# Designing a minibinder against an SCP2 domain-containing protein

The target is an SCP2 domain-containing protein from unclassified Candidatus Bathyarchaeota.

Target sequence: MLLRYESQEFSEELKKRMNSNKEYREKAKGMAWKTLFIVEDMCFAVYSDYLDGELVERKHVPSRQIDEYKKKADFVVGIPTYELSVEIAAGRKSLETLFMNRTLKLEGSVFKALQYRGAIELAGKITAQLTNESSIPSKEDFVKVFSEQGLL

Starting binder: SMAAIVNKIKNPEVRKQFKQILKLLREVIKELEITNEQLIDFLRRVGEKFAKEDDIGLSKEFYYEFFGAARKFVEEHGKEALLEAFERLINN

This is the structural model for those sequences.
Amino acid sequence: MLLRYESQEFSEELKKRMNSNKEYREKAKGMAWKTLFIVEDMCFAVYSDYLDGELVERKHVPSRQIDEYKKKADFVVGIPTYELSVEIAAGRKSLETLFMNRTLKLEGSVFKALQYRGAIELAGKITAQLTNESSIPSKEDFVKVFSEQGLL
Amino acid sequence: SMAAIVNKIKNPEVRKQFKQILKLLREVIKELEITNEQLIDFLRRVGEKFAKEDDIGLSKEFYYEFFGAARKFVEEHGKEALLEAFERLINN
Repeated sequence: MLLRYESQEFSEELKKRMNSNKEYREKAKGMAWKTLFIVEDMCFAVYSDYLDGELVERKHVPSRQIDEYKKKADFVVGIPTYELSVEIAAGRKSLETLFMNRTLKLEGSVFKALQYRGAIELAGKITAQLTNESSIPSKEDFVKVFSEQGLL
Repeated sequence: SMAAIVNKIKNPEVRKQFKQILKLLREVIKELEITNEQLIDFLRRVGEKFAKEDDIGLSKEFYYEFFGAARKFVEEHGKEALLEAFERLINN
């Protein structure tokens, strides 16, 4: 079955795969934080809540609520474009390299990010597997769908 | 020198925690294909973030001094030499 990237079904399948992956769960033991990823050229935002490694909530945040969720988040990652966000999600671009070359913005504790680097890498691999199995809409179709939902 | 700066840490637990930070940084830097200039910029940004958000009891001045020395070391000797220097600091 071909899921649409960032559909509700995509988010539910990602949570299922993350939470059932034994290696991820082992490396993410004790990891308790909230993240906000922002695709800056369209203000699309995803808020994720992790507790003891479990991804307990993955939520698309309406653009008008981004500042509110920044206050809740332990990490805020700014990604300049939709196209780059897809490259990251597909595993074709590394978050660490993009941070090192100043392409990404990061707000949050670098020490905690380093401490859980193994868990973050596995989460990235799981996300890439699902993204590469998914239908990737054009930027225009993505914006249309999420604007109709009141999220952009 | 980076070794001299690390030796200023009097508290053994704080020193151990800082060495753990170096170990994590070494692993990240080792795995990435980046230029010396990108590494220098990364070290500056990491130093600034640690100075703002110290979690183990080290001063802002310590982080600026250490990561300043690390950047200078990369300028003079390159990435691989920095990785070796970090390894020596970790294991000392």

All structures and effects on binding here are computed, not measured, and reflect how a structure prediction model judges the interface.

## Trial 1: L25V

L25V, in the binder's second helix, ranks lower than the starting design, which remains the parent. Neither version settles into a reliable pose, so contacts cannot explain the difference.

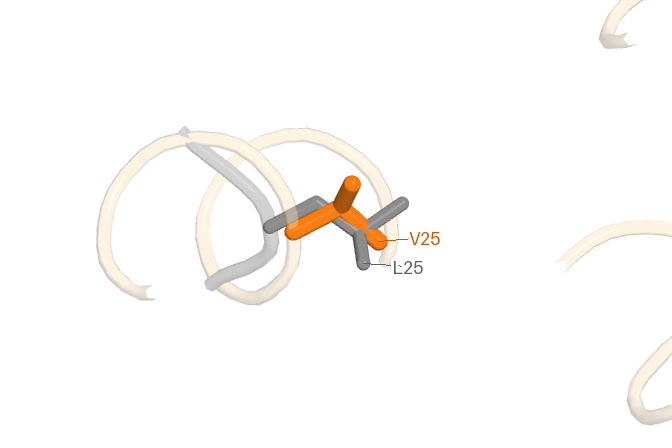
L25V, with the old binder laid onto the new pose: the old side chain is gray, the new one orange, and target residues, blue in these close-ups, are too distant to appear. Dashes in these pictures mark polar contacts in a single prediction; the text counts only contacts that most of the models share.

## Trial 2: E53Q

Predicted affinity rises with E53Q, which becomes the parent. The binder now has a credible pose, with loop residue Q53 against the target's S109. Removing a negative charge may help because the target's acidic E107 lies nearby.

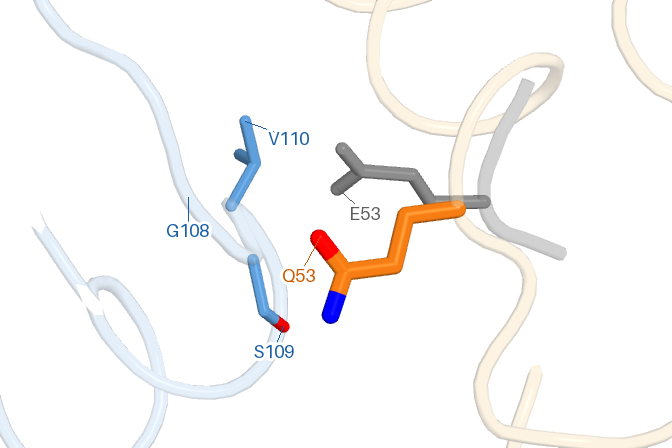
E53Q beside target G108, S109 and V110.

## Trial 3: Q38V

Q38V is predicted to be harmless but no improvement, so the parent stays. At this spot in the binder's third helix, glutamine and valine both only graze the target's M100, which probably leaves little to gain or lose.

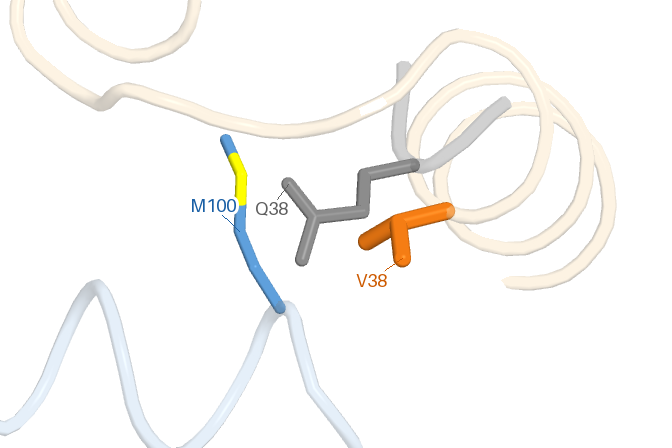
Q38V near target M100.

## Trial 4: V46R

V46R is predicted to diminish binding sharply and is dropped. The third-helix valine lightly brushes the target's V110, whereas the arginine variant has no dependable pose. A long, charged side chain is probably hard to accommodate beside this nonpolar surface.

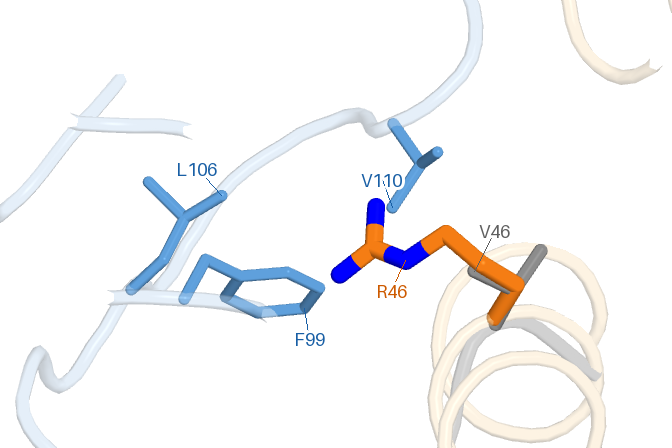
V46R laid onto the parent's pose, with target F99, L106 and V110.

## Trial 5: Q53Y

Q53Y ranks far higher and becomes the parent. Where glutamine meets only the target's S109, tyrosine lies along E107, G108 and S109 and hydrogen bonds to E107. Glycine leaves the backbone exposed, plausibly making a good seat for a flat ring.

Elsewhere, binder L24 gains contact with target F111 and Q115, while binder D55 leaves F111. Binder K49 trades its contact with target F99 for a salt bridge to E107.

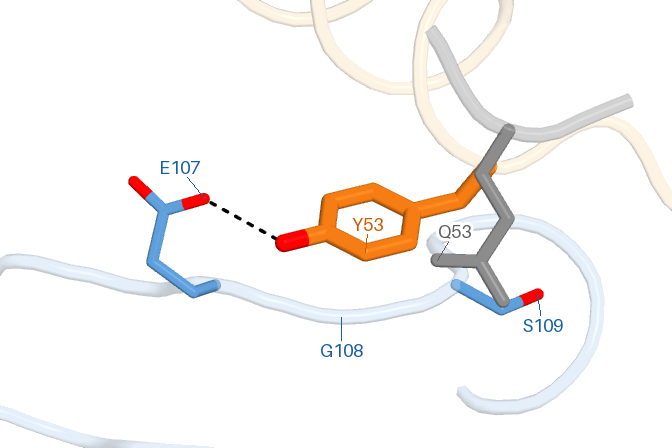
Q53Y with target E107, G108 and S109.

## Trial 6: K49L

K49L is predicted to boost binding and is carried forward. The third-helix lysine touches target V110, hydrogen bonds to the L106 backbone and pairs with E107. Leucine gives up those polar bonds and nestles against F99, L106 and V110, suggesting that covering this hydrophobic patch is worth more.

Binder D55 also regains target F111 but loses a salt bridge to K112. Binder L24 and Y53 slip away from target F111 and S109, respectively.

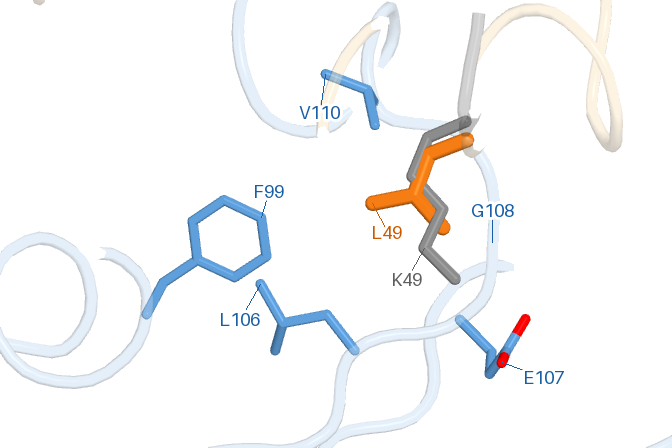
K49L among target F99, L106, E107, G108 and V110.

## Trial 7: Y53M

Predicted affinity falls steeply with Y53M, so tyrosine stays. Methionine still reaches target E107 and G108, but has neither the ring nor the hydrogen bond to E107.

The binder also loses K52's salt bridge to target E107, R45's hydrogen bond to the F99 backbone and I56's contact with F111. New contacts, from binder Q20 and L24 to target F111 and from binder E48 to target R102, apparently cannot compensate.

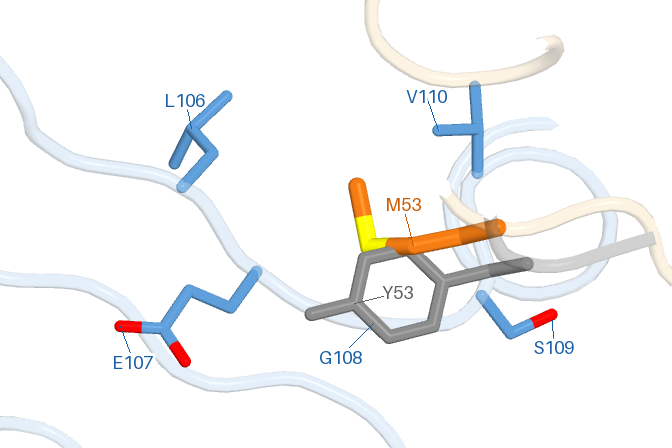
Y53M along the target stretch from L106 to V110.

## Trial 8: R44K

R44K leaves predicted affinity about level and is not adopted. The third-helix arginine sits near the target's R102, another positive charge, while lysine makes no lasting target contact. Neither appears to contribute much.

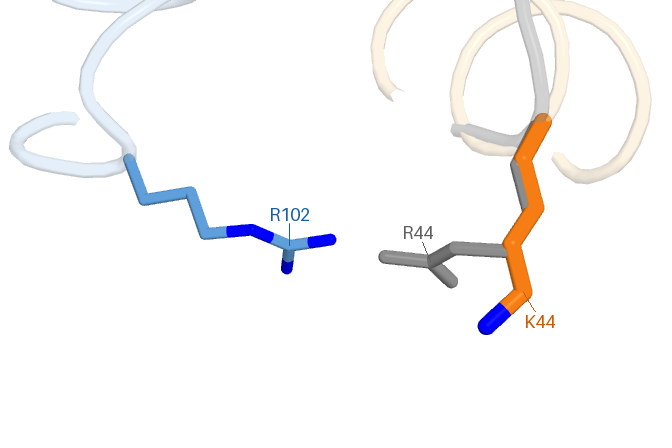
R44K near target R102.

## Trial 9: F50H

F50H is predicted to be very harmful, and the parent stands. From the third helix, phenylalanine presses against target V110, F111 and L114, but histidine keeps only V110. A smaller, more polar ring seems a poor match for this greasy surface.

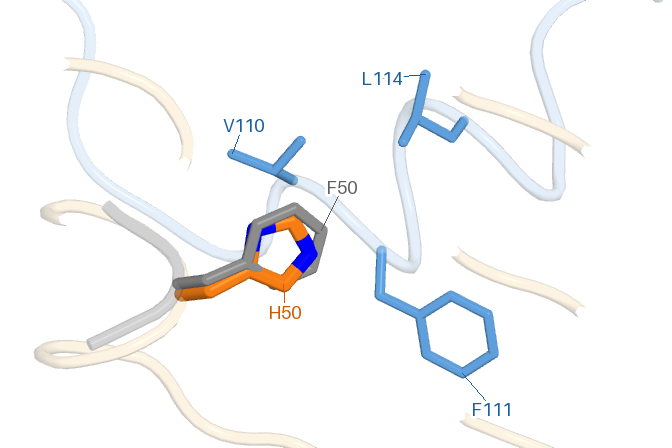
F50H facing target V110, F111 and L114.

## Trial 10: K52Y

K52Y ranks lower and is set aside. Lysine, late in the third helix, forms a salt bridge with target E107, whereas tyrosine finds no stable partner. Binder Y53 also loses its hydrogen bond to E107, so the lysine may help hold that glutamate in place. Binder L24 regains target F111 without rescuing the result.

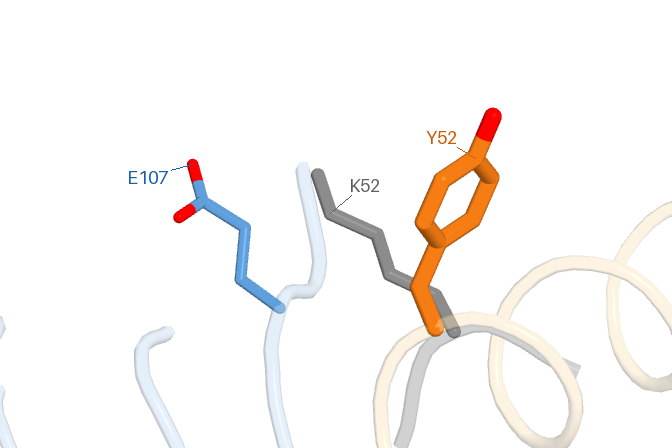
K52Y beside target E107.

## Trial 11: Y53F

Y53F is predicted to diminish binding, so the parent is unchanged. Phenylalanine still rests on target E107 and G108, but without the hydroxyl it cannot hydrogen bond to E107, and binder K52's salt bridge goes too. The drop is milder than with methionine, suggesting that ring and hydroxyl both contribute.

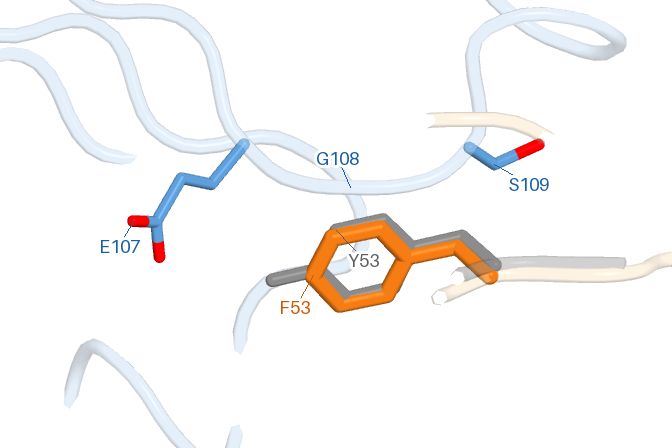
Y53F with target E107, G108 and S109.

## Trial 12: I21E

Predicted affinity falls with I21E, which is discarded. Both side chains reach target F111 from the second helix, but glutamate probably pays a price for putting a charge against a nonpolar ring. Binder I56 loses F111, while binder L24 and V28 pick up target F111 and L114, respectively.

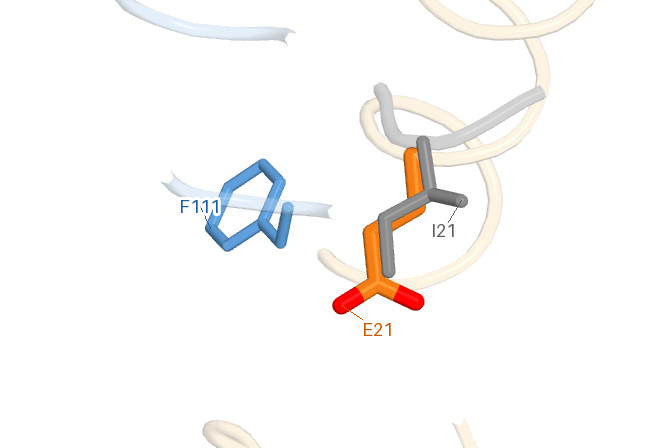
I21E against target F111.

## Trial 13: I21V

I21V ranks about the same as the parent, which is retained. Valine preserves the contact with target F111. Taken with the glutamate result, this suggests that nonpolar character matters more here than exact size.

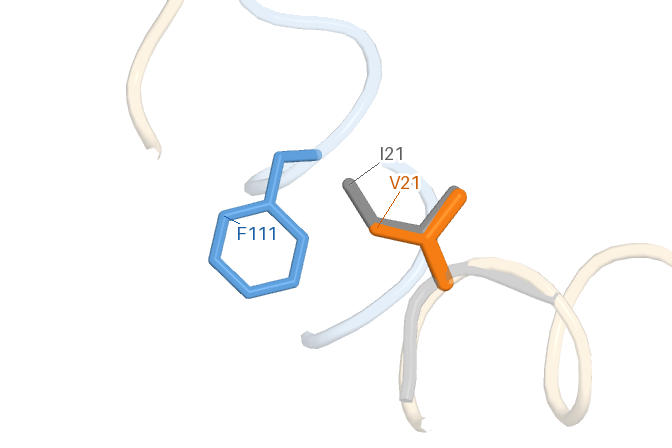
I21V against target F111.

## Trial 14: L25D

L25D ranks far lower and is not kept. The parent's leucine leans on target L114, and with aspartate the model no longer places the binder reliably. Burying a charge there is probably costly. Valine also fared worse, albeit in the poorly placed starting design, so leucine's size or shape may matter too.

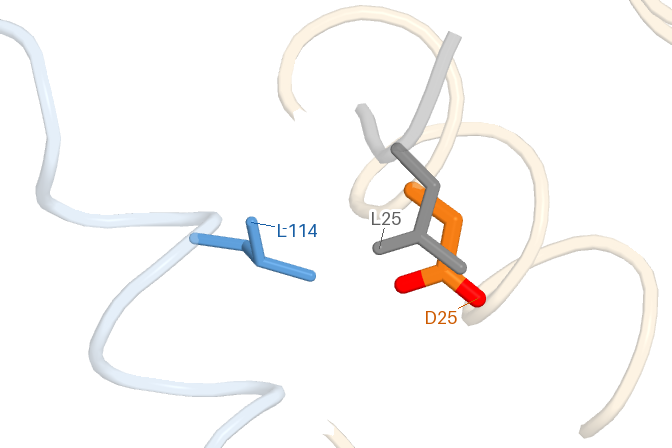
L25D laid onto the parent's pose, with target L114.

## Trial 15: E31W

E31W is predicted to be strongly harmful and is rejected. The second-helix glutamate forms a salt bridge with target R117, despite lying near the like-charged E121. With tryptophan the binder adopts a different pose, putting W31 on target F99, L106 and V110, the patch that binder L49 covers in the parent. The large hydrophobe may be drawing the binder into a poorer arrangement.

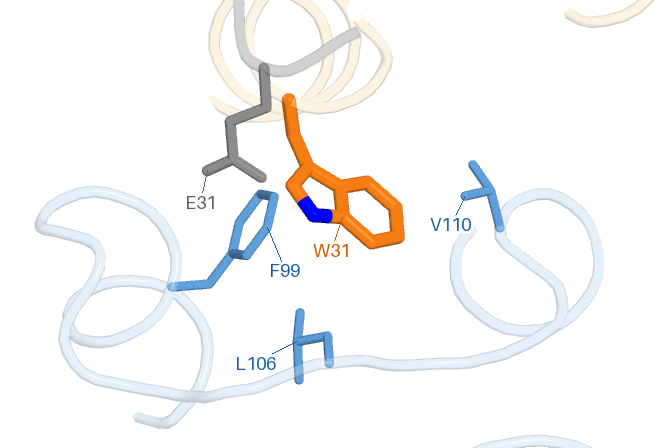
E31W with the old binder laid onto the new pose, showing target F99, L106 and V110.

## Trial 16: R45K

R45K lowers predicted affinity, so arginine stays. Both third-helix side chains touch target F99, hydrogen bond to its backbone and sit near the positive R102. Only arginine also lies directly against R102. Flat guanidinium groups can stack despite their like charges, which might explain the preference.

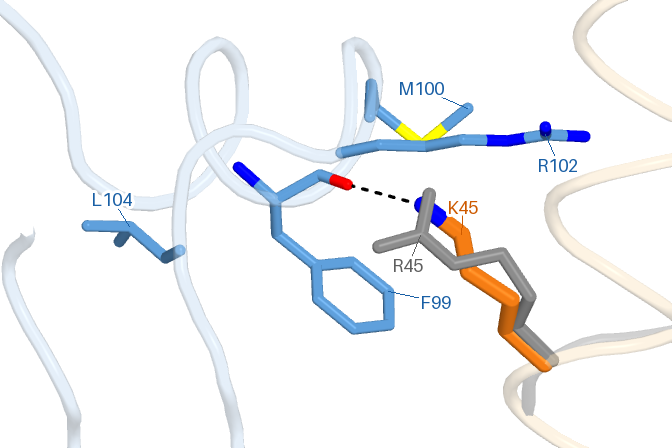
R45K with target F99, M100, R102 and L104.

## Trial 17: L24P

L24P is predicted to be helpful and is carried forward. Leucine touches target L114 and Q115, while proline keeps only L114. However, binder I21 now reaches both, and binder V28 gains target E96. Proline usually disrupts helices, but here it may reshape the second helix slightly so that its neighbours fit better.

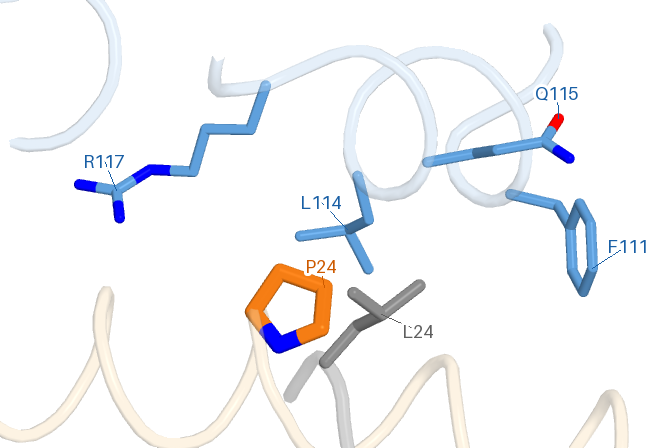
L24P with target F111, L114, Q115 and R117.

## The final design

The best design combines L24P, K49L and E53Y, the last reached by way of glutamine. It ranks far higher than the start, and its interface is predicted with confidence.

Final binder: SMAAIVNKIKNPEVRKQFKQILKPLREVIKELEITNEQLIDFLRRVGELFAKYDDIGLSKEFYYEFFGAARKFVEEHGKEALLEAFERLINN

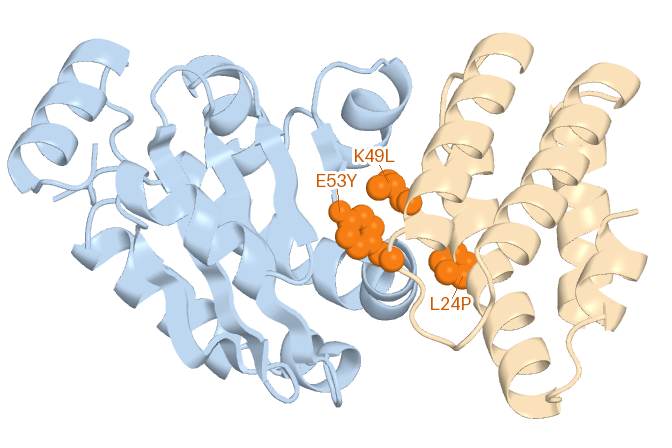
The final complex, with the target pale blue, the binder pale orange and the side chains that differ from the start as orange spheres.

## What this target wants

The predictions favor nonpolar side chains over the target's F99, L106, V110, F111 and L114. On the binder, that means leucine at 49, phenylalanine at 50, leucine at 25 and isoleucine or valine at 21. Proline is preferred to leucine at 24, perhaps for its effect on neighbouring contacts. Binder L32, I34 and F42 cover target M100, though none was varied.

Around that core, the predictions favor specific polar partners: tyrosine at binder position 53 and lysine at 52 for target E107, arginine at 45 for the F99 and M100 backbone, and glutamate at 31 for R117. Positions 38 and 44 tolerate the substitutions tried.

The predictions argue against charges at binder positions 21, 25 and 46, histidine at 50, tryptophan at 31, and giving up either the ring or the hydroxyl of Y53.